Scientist: The target is a conserved protein from Tepidicaulis, possibly a single domain of it.

Target sequence: MQVSSGAQGVEIVQPSSIVTRKLGPGAVLPMRLDPRVLKRMERAIEKMADSYEKSLKTEIRQMLLSHDEWQAGKQEAIHAIYALAHDIRGLAGTFSRPVTGRISNALCQYLEALPHLDAADGAVVRLHVDAMFAAAMDAQEPSEEVAKATLAGLERLVGRTLEHCRPACDPARG

Starting binder: SSEKELEKFLKEFENEDDEAFQRIIRLVYLAIFKDEFKKYLDDLIEIFKELLIIKITGSSKKRIKQ

Colleague: All structures and binding outcomes here are computed predictions, untested by experiment.

Scientist: What happens with E50Y and I54K together, in the binder's third helix?

Colleague: The variant ranks lower than the starting design. An acid becomes aromatic and a hydrophobic residue becomes charged, but neither design has a reliable placement on the target, so contacts cannot explain the result.

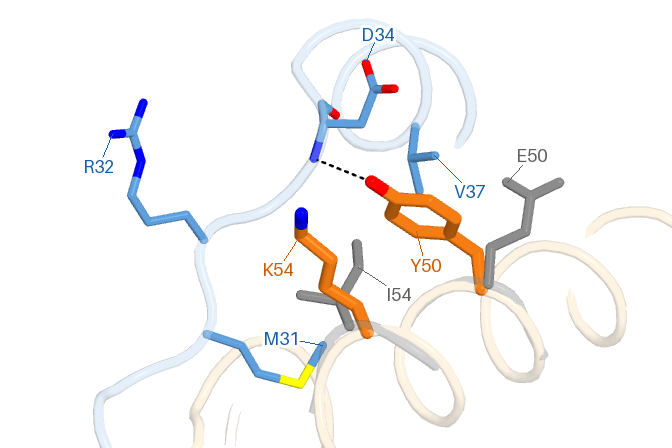
E50Y and I54K with target Met31, Arg32, Asp34 and Val37, showing old side chains in gray, new ones in orange and target residues in blue. Dashes in these pictures mark polar contacts in a single prediction; some don't hold up in repeat predictions, and the text doesn't count them.

Scientist: And E50R alone?

Colleague: It is predicted to impair binding. The substitution reverses the charge at binder position 50, but the pose is uncertain before and after, so I cannot name a partner that it affects.

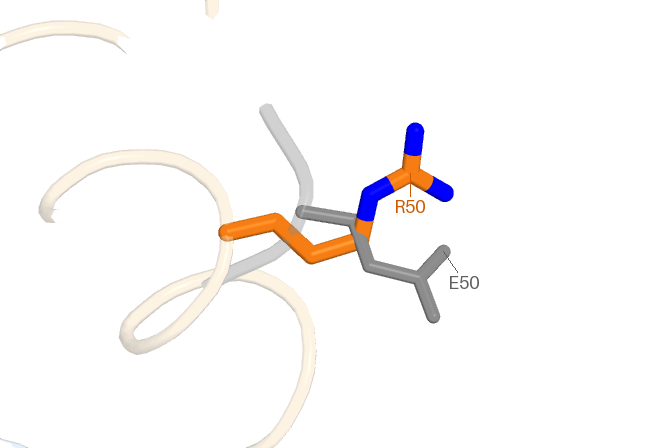
E50R, with the old binder overlaid on the new pose and no target residue close enough to draw.

Scientist: What about F37W, earlier in that helix?

Colleague: This underperforms the start in silico. Tryptophan keeps the position aromatic while adding bulk, though without a dependable pose there is no telling whether size is the problem.

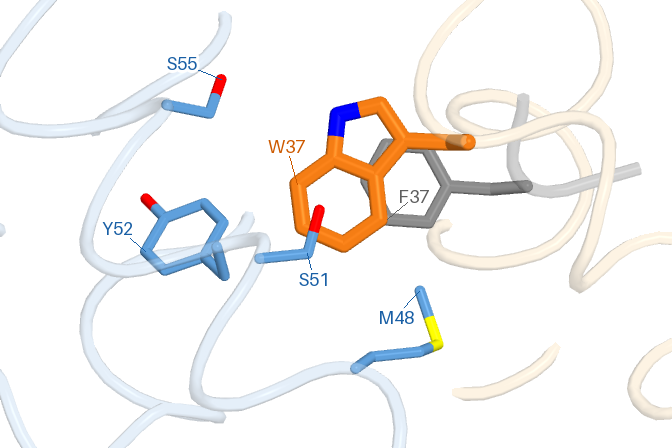
F37W with target Met48, Ser51, Tyr52 and Ser55.

Scientist: How does Y40I fare, also in the third helix?

Colleague: It is less likely to bind, by the model. The binder trades an aromatic ring and its hydroxyl for a smaller, branched side chain. Neither complex is defined well enough to show what that costs.

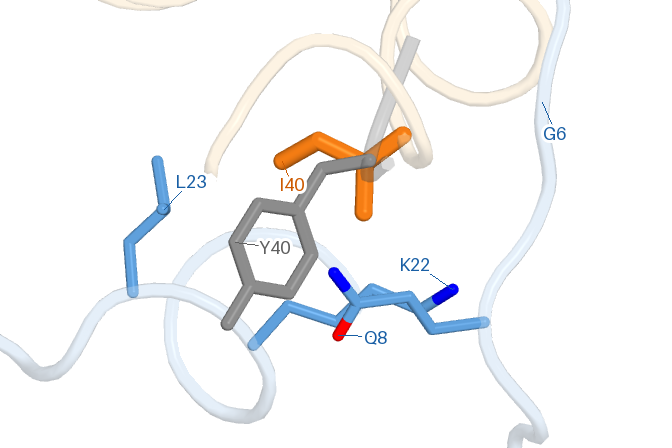
Y40I in an overlay, with target Gly6, Gln8, Lys22 and Leu23.

Scientist: What do A20V and R26L do in the binder's second helix?

Colleague: Together they rank lower than the start. Both make the helix more hydrophobic, yet the binder still finds no clear placement, and their effects cannot be separated.

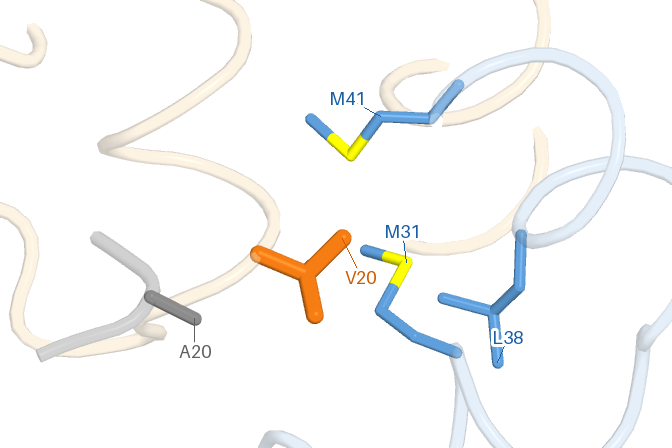
A20V with target Met31, Leu38 and Met41.

Scientist: And D43E with I47F, in the third helix?

Colleague: The pair is predicted to impair binding. One lengthens an acidic side chain and the other introduces a bulky ring. With both poses uncertain, neither substitution can take the blame alone.

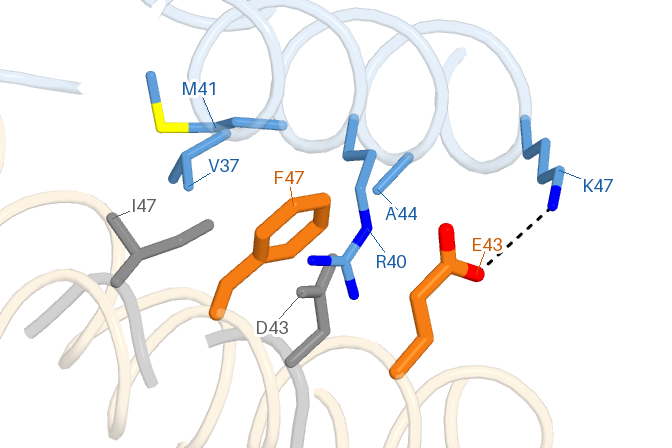
I47F and D43E with target Val37, Arg40, Met41, Ala44 and Lys47.

Scientist: What does F37V give?

Colleague: A lower rank than the start. Both a larger and a smaller replacement underperform, which suggests that phenylalanine suits binder position 37, although there are no trustworthy contacts here to show why.

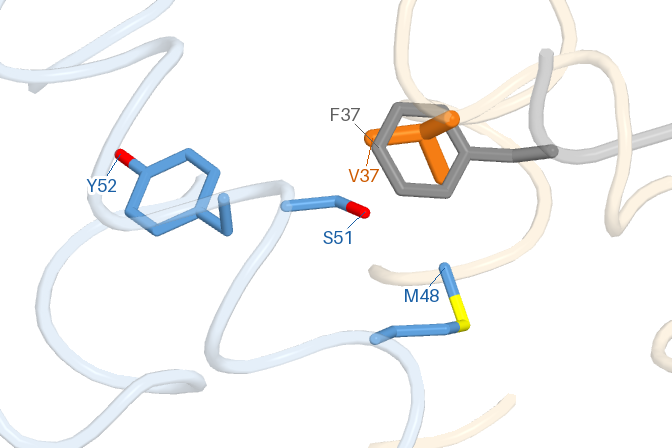
F37V with target Met48, Ser51 and Tyr52.

Scientist: How about E12G in the binder's first helix, with K61N in a loop?

Colleague: The ranking is about the same, so the start remains the current lead. Two charges disappear, and glycine generally makes helices less stable, but the pose stays unresolved and no net effect emerges.

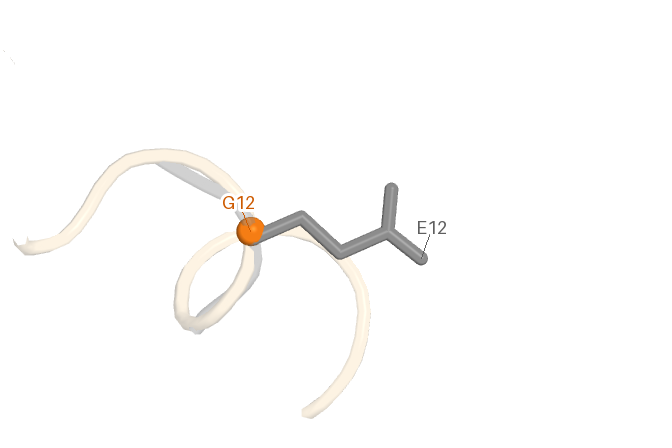
E12G in an overlay, with no target residue near enough to show.

Scientist: And L51V, in the third helix?

Colleague: It ranks roughly level with the start and is not kept. Binder Val51 rests against target Leu33, whereas the leucine version has no reliable pose. An identifiable hydrophobic contact does not guarantee a higher rank.

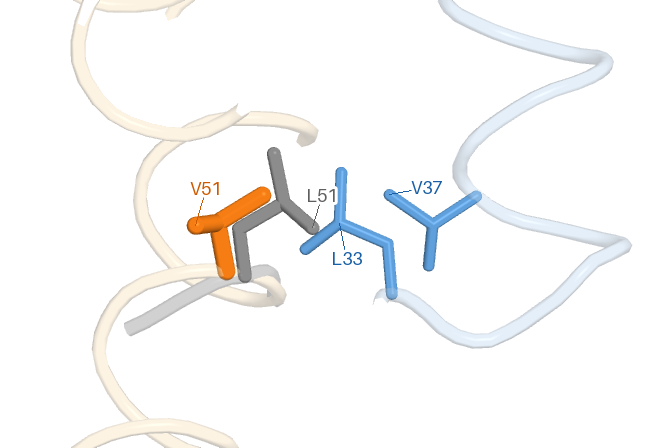
L51V in an overlay, with target Leu33 and Val37.

Scientist: What comes of E16D, in the loop before the binder's second helix?

Colleague: It is predicted to improve binding and becomes the current lead. Aspartate keeps the negative charge on a shorter side chain. The binder now has an interpretable pose, but its Asp16 makes no consistent contact with the target. An indirect effect on the loop is possible; the contacts do not explain the gain.

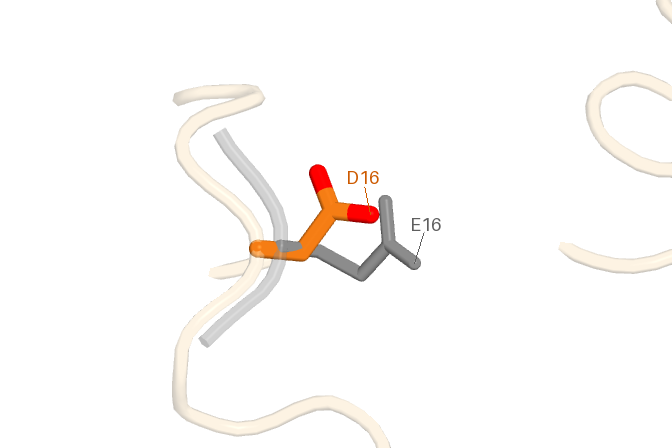
E16D in an overlay, with no target residue within drawing distance.

Scientist: On that background, what does A20D do?

Colleague: It ranks higher and is carried forward. Binder Ala20 only grazes target Leu38 and Met41, while Asp20 sits against both. The pose shifts, and binder Asp18, Phe21 and Leu51 all gain contact with target Met31. An acid is an unusual partner for hydrophobic residues, so the benefit may come from its added reach or the repositioning more than from its charge.

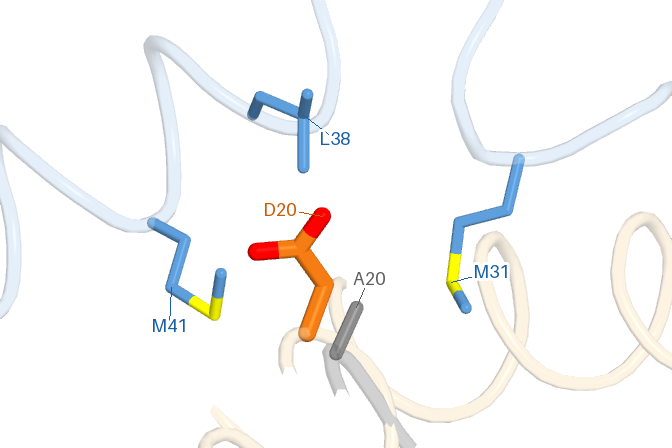
A20D with target Met31, Leu38 and Met41.

Scientist: What about I53R, in the third helix?

Colleague: Predicted binding is essentially unchanged, and the current lead stays. Binder Ile53 lies against target Val19, whereas the arginine has no steady partner. The binder also moves, and its Ile54 leaves target Pro30. Those hydrophobic contacts therefore seem dispensable.

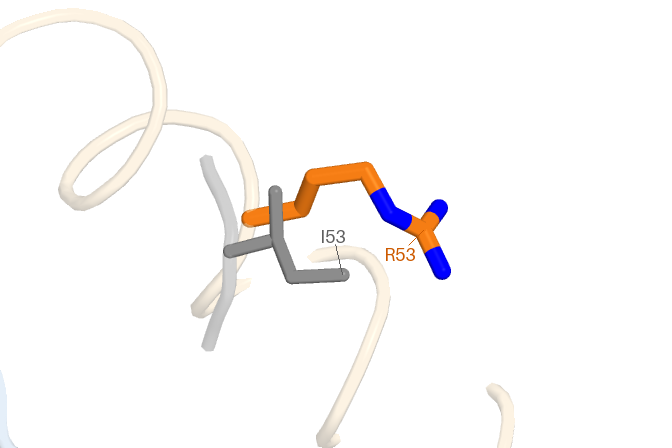
I53R in an overlay, with no target residue close enough to appear.

Scientist: And D17K in the binder's loop, together with E50K?

Colleague: This variant outperforms the current lead in silico and replaces it. Binder position 17 has no lasting target contact in either form. Position 50 stays against target Val37, but its salt bridge to target Arg40 gives way to two positive charges close together. The pose shifts, and binder Ile54 loses target Pro30. These contacts do not account for the gain, and neither substitution can be credited separately.

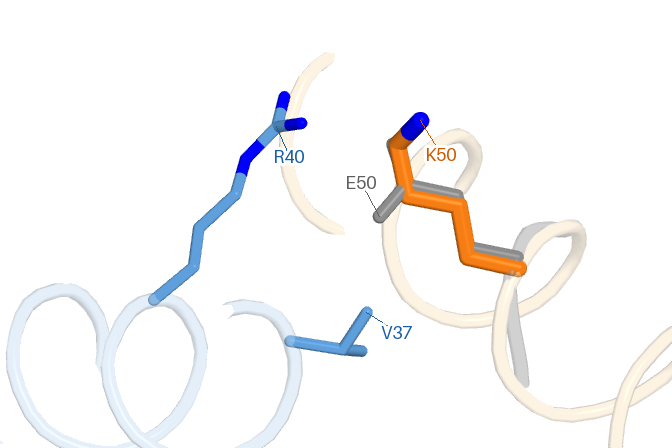
E50K in an overlay, with target Val37 and Arg40.

Scientist: What happens with K17Y?

Colleague: The variant is far less likely to bind, by the model, so binder Lys17 stays. Neither lysine nor tyrosine holds a steady target contact, leaving the large drop without a direct explanation. The pose does move, so this loop may influence how the binder presents its helices.

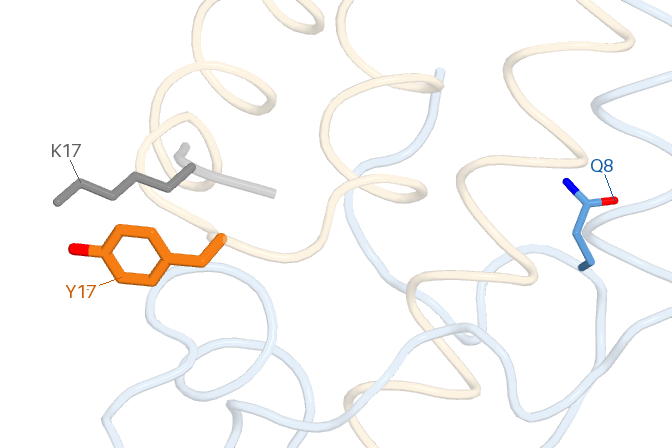
K17Y with target Gln8.

Scientist: How does L51M compare?

Colleague: It ranks higher and becomes the current lead. Binder Leu51 contacts target Val37, and Met51 keeps that contact while also reaching target Met41 in a shifted pose. Methionine is longer and more flexible, which plausibly lets it span this hydrophobic patch. That fits the lack of gain from the shorter valine, although that variant has an earlier background.

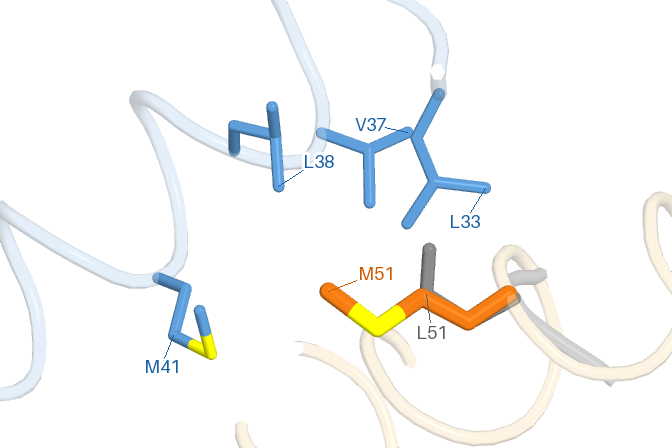
L51M in an overlay, with target Leu33, Val37, Leu38 and Met41.

Scientist: And K61V, in the loop near the binder's end?

Colleague: It makes no appreciable difference to the ranking and is not retained. Binder Lys61 has no regular partner, and Val61 only brushes target Leu23 as the pose shifts. Such a marginal contact probably buries too little surface to matter.

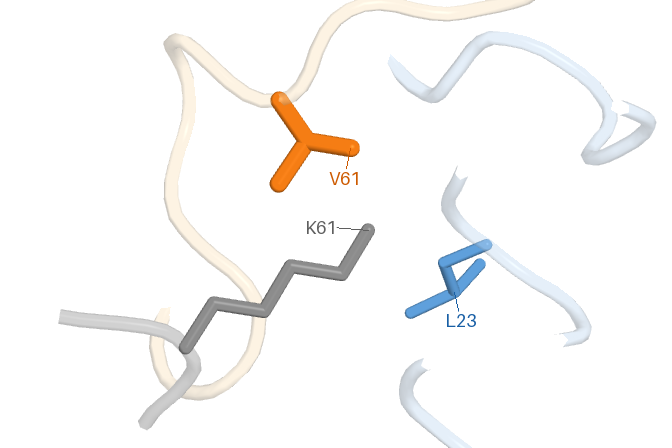
K61V in an overlay, with target Leu23.

Scientist: What about D43E combined with K50E?

Colleague: The pair is predicted to improve binding, and both enter the current lead. Binder Asp43 forms a salt bridge with target Arg40, while the longer Glu43 pairs with target Lys47 in a shifted pose. Restoring binder Glu50 keeps the contact with target Val37 and replaces the like-charge encounter at Arg40 with a salt bridge.

Each of these basic target residues now has its own acidic partner, a plausible reason for the gain. Neither substitution is isolated, though, and context may matter, since D43E also belongs to the earlier, lower-ranking variant with I47F.

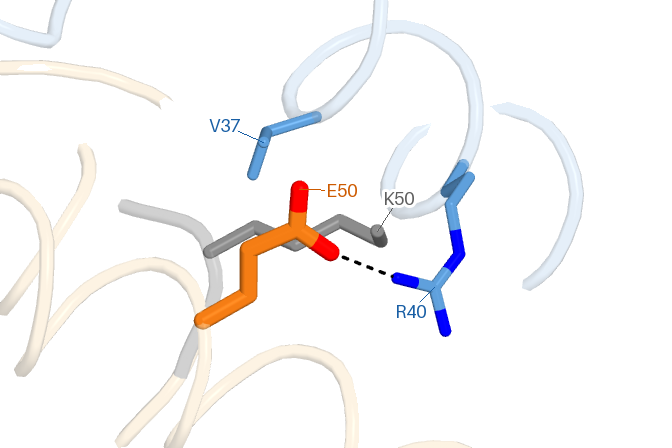
K50E with target Val37 and Arg40.

Scientist: And R23L in the binder's second helix, with K34Y in the following loop?

Colleague: That variant ranks far lower, so the current lead stands. Binder Leu23 still lies against target Met41 and Thr94, but lacks arginine's hydrogen bond to Thr94. Binder Tyr34 makes a hydrogen bond to target Glu59 in place of lysine's salt bridge. As the pose moves, binder Leu30 loses target Phe95, while binder Glu36 gains a hydrogen bond to target Ser55. The lost polar interactions and packing probably outweigh that gain, but the drop cannot be assigned to either substitution alone.

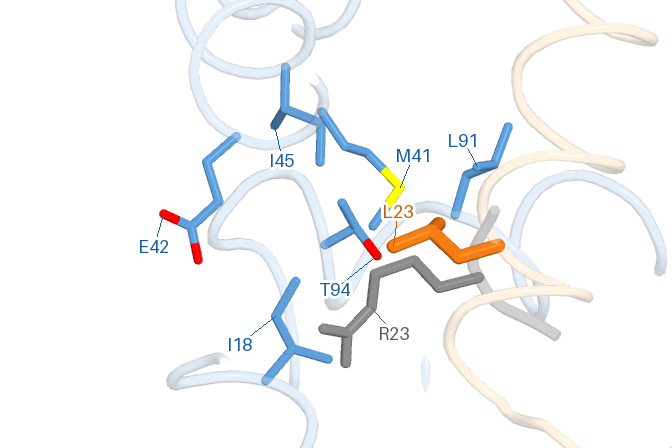
R23L with target Ile18, Met41, Glu42, Ile45, Leu91 and Thr94.

Scientist: Which design is best overall?

Colleague: The one carrying E16D, D17K, A20D, D43E and L51M, with position 50 back at its original glutamate. It ranks far above the start, and its interface is predicted with confidence.

Final binder: SSEKELEKFLKEFENDKDEDFQRIIRLVYLAIFKDEFKKYLDELIEIFKEMLIIKITGSSKKRIKQ

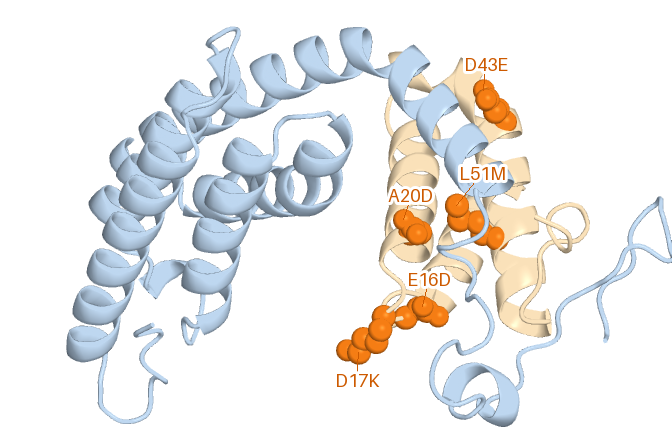
The whole final complex, with the target in pale blue, the binder in pale orange and side chains that differ from the start as orange spheres.

Scientist: So what does this target want from a binder?

Colleague: The predictions favor two helices covering a hydrophobic surface rich in methionine. On the binder's second helix, Ile24 meets target Met41, Leu27 meets Met41, Ile45, Met48 and Phe95, and Leu30 meets Leu91 and Phe95. On the third, binder Phe37, Tyr40 and Leu44 gather around target Met48, with Tyr40 also hydrogen bonding to the backbone of target Lys47. Binder Ile47, Met51 and Ile54 extend the packing across target Met41, Val37 and Met31, with flexible methionine preferred at 51. Several of these positions are never varied alone, so their importance is inferred from the modelled structure.

Around that core, the predictions favor complementary polar groups: binder Lys34 for target Glu59, Glu43 for target Lys47, Glu50 for target Arg40, and Arg23 to hydrogen bond with target Thr94. They also favor binder Asp20 beside target Leu38, and Asp16 and Lys17 in the binder's loop, although those two lack steady target contacts.

The changes to avoid most, by the model, are tyrosine at binder position 17 and the combination of R23L and K34Y. On less certain poses, the predictions also argue against replacing binder Phe37 with tryptophan or valine, Tyr40 with isoleucine, or Glu50 with arginine.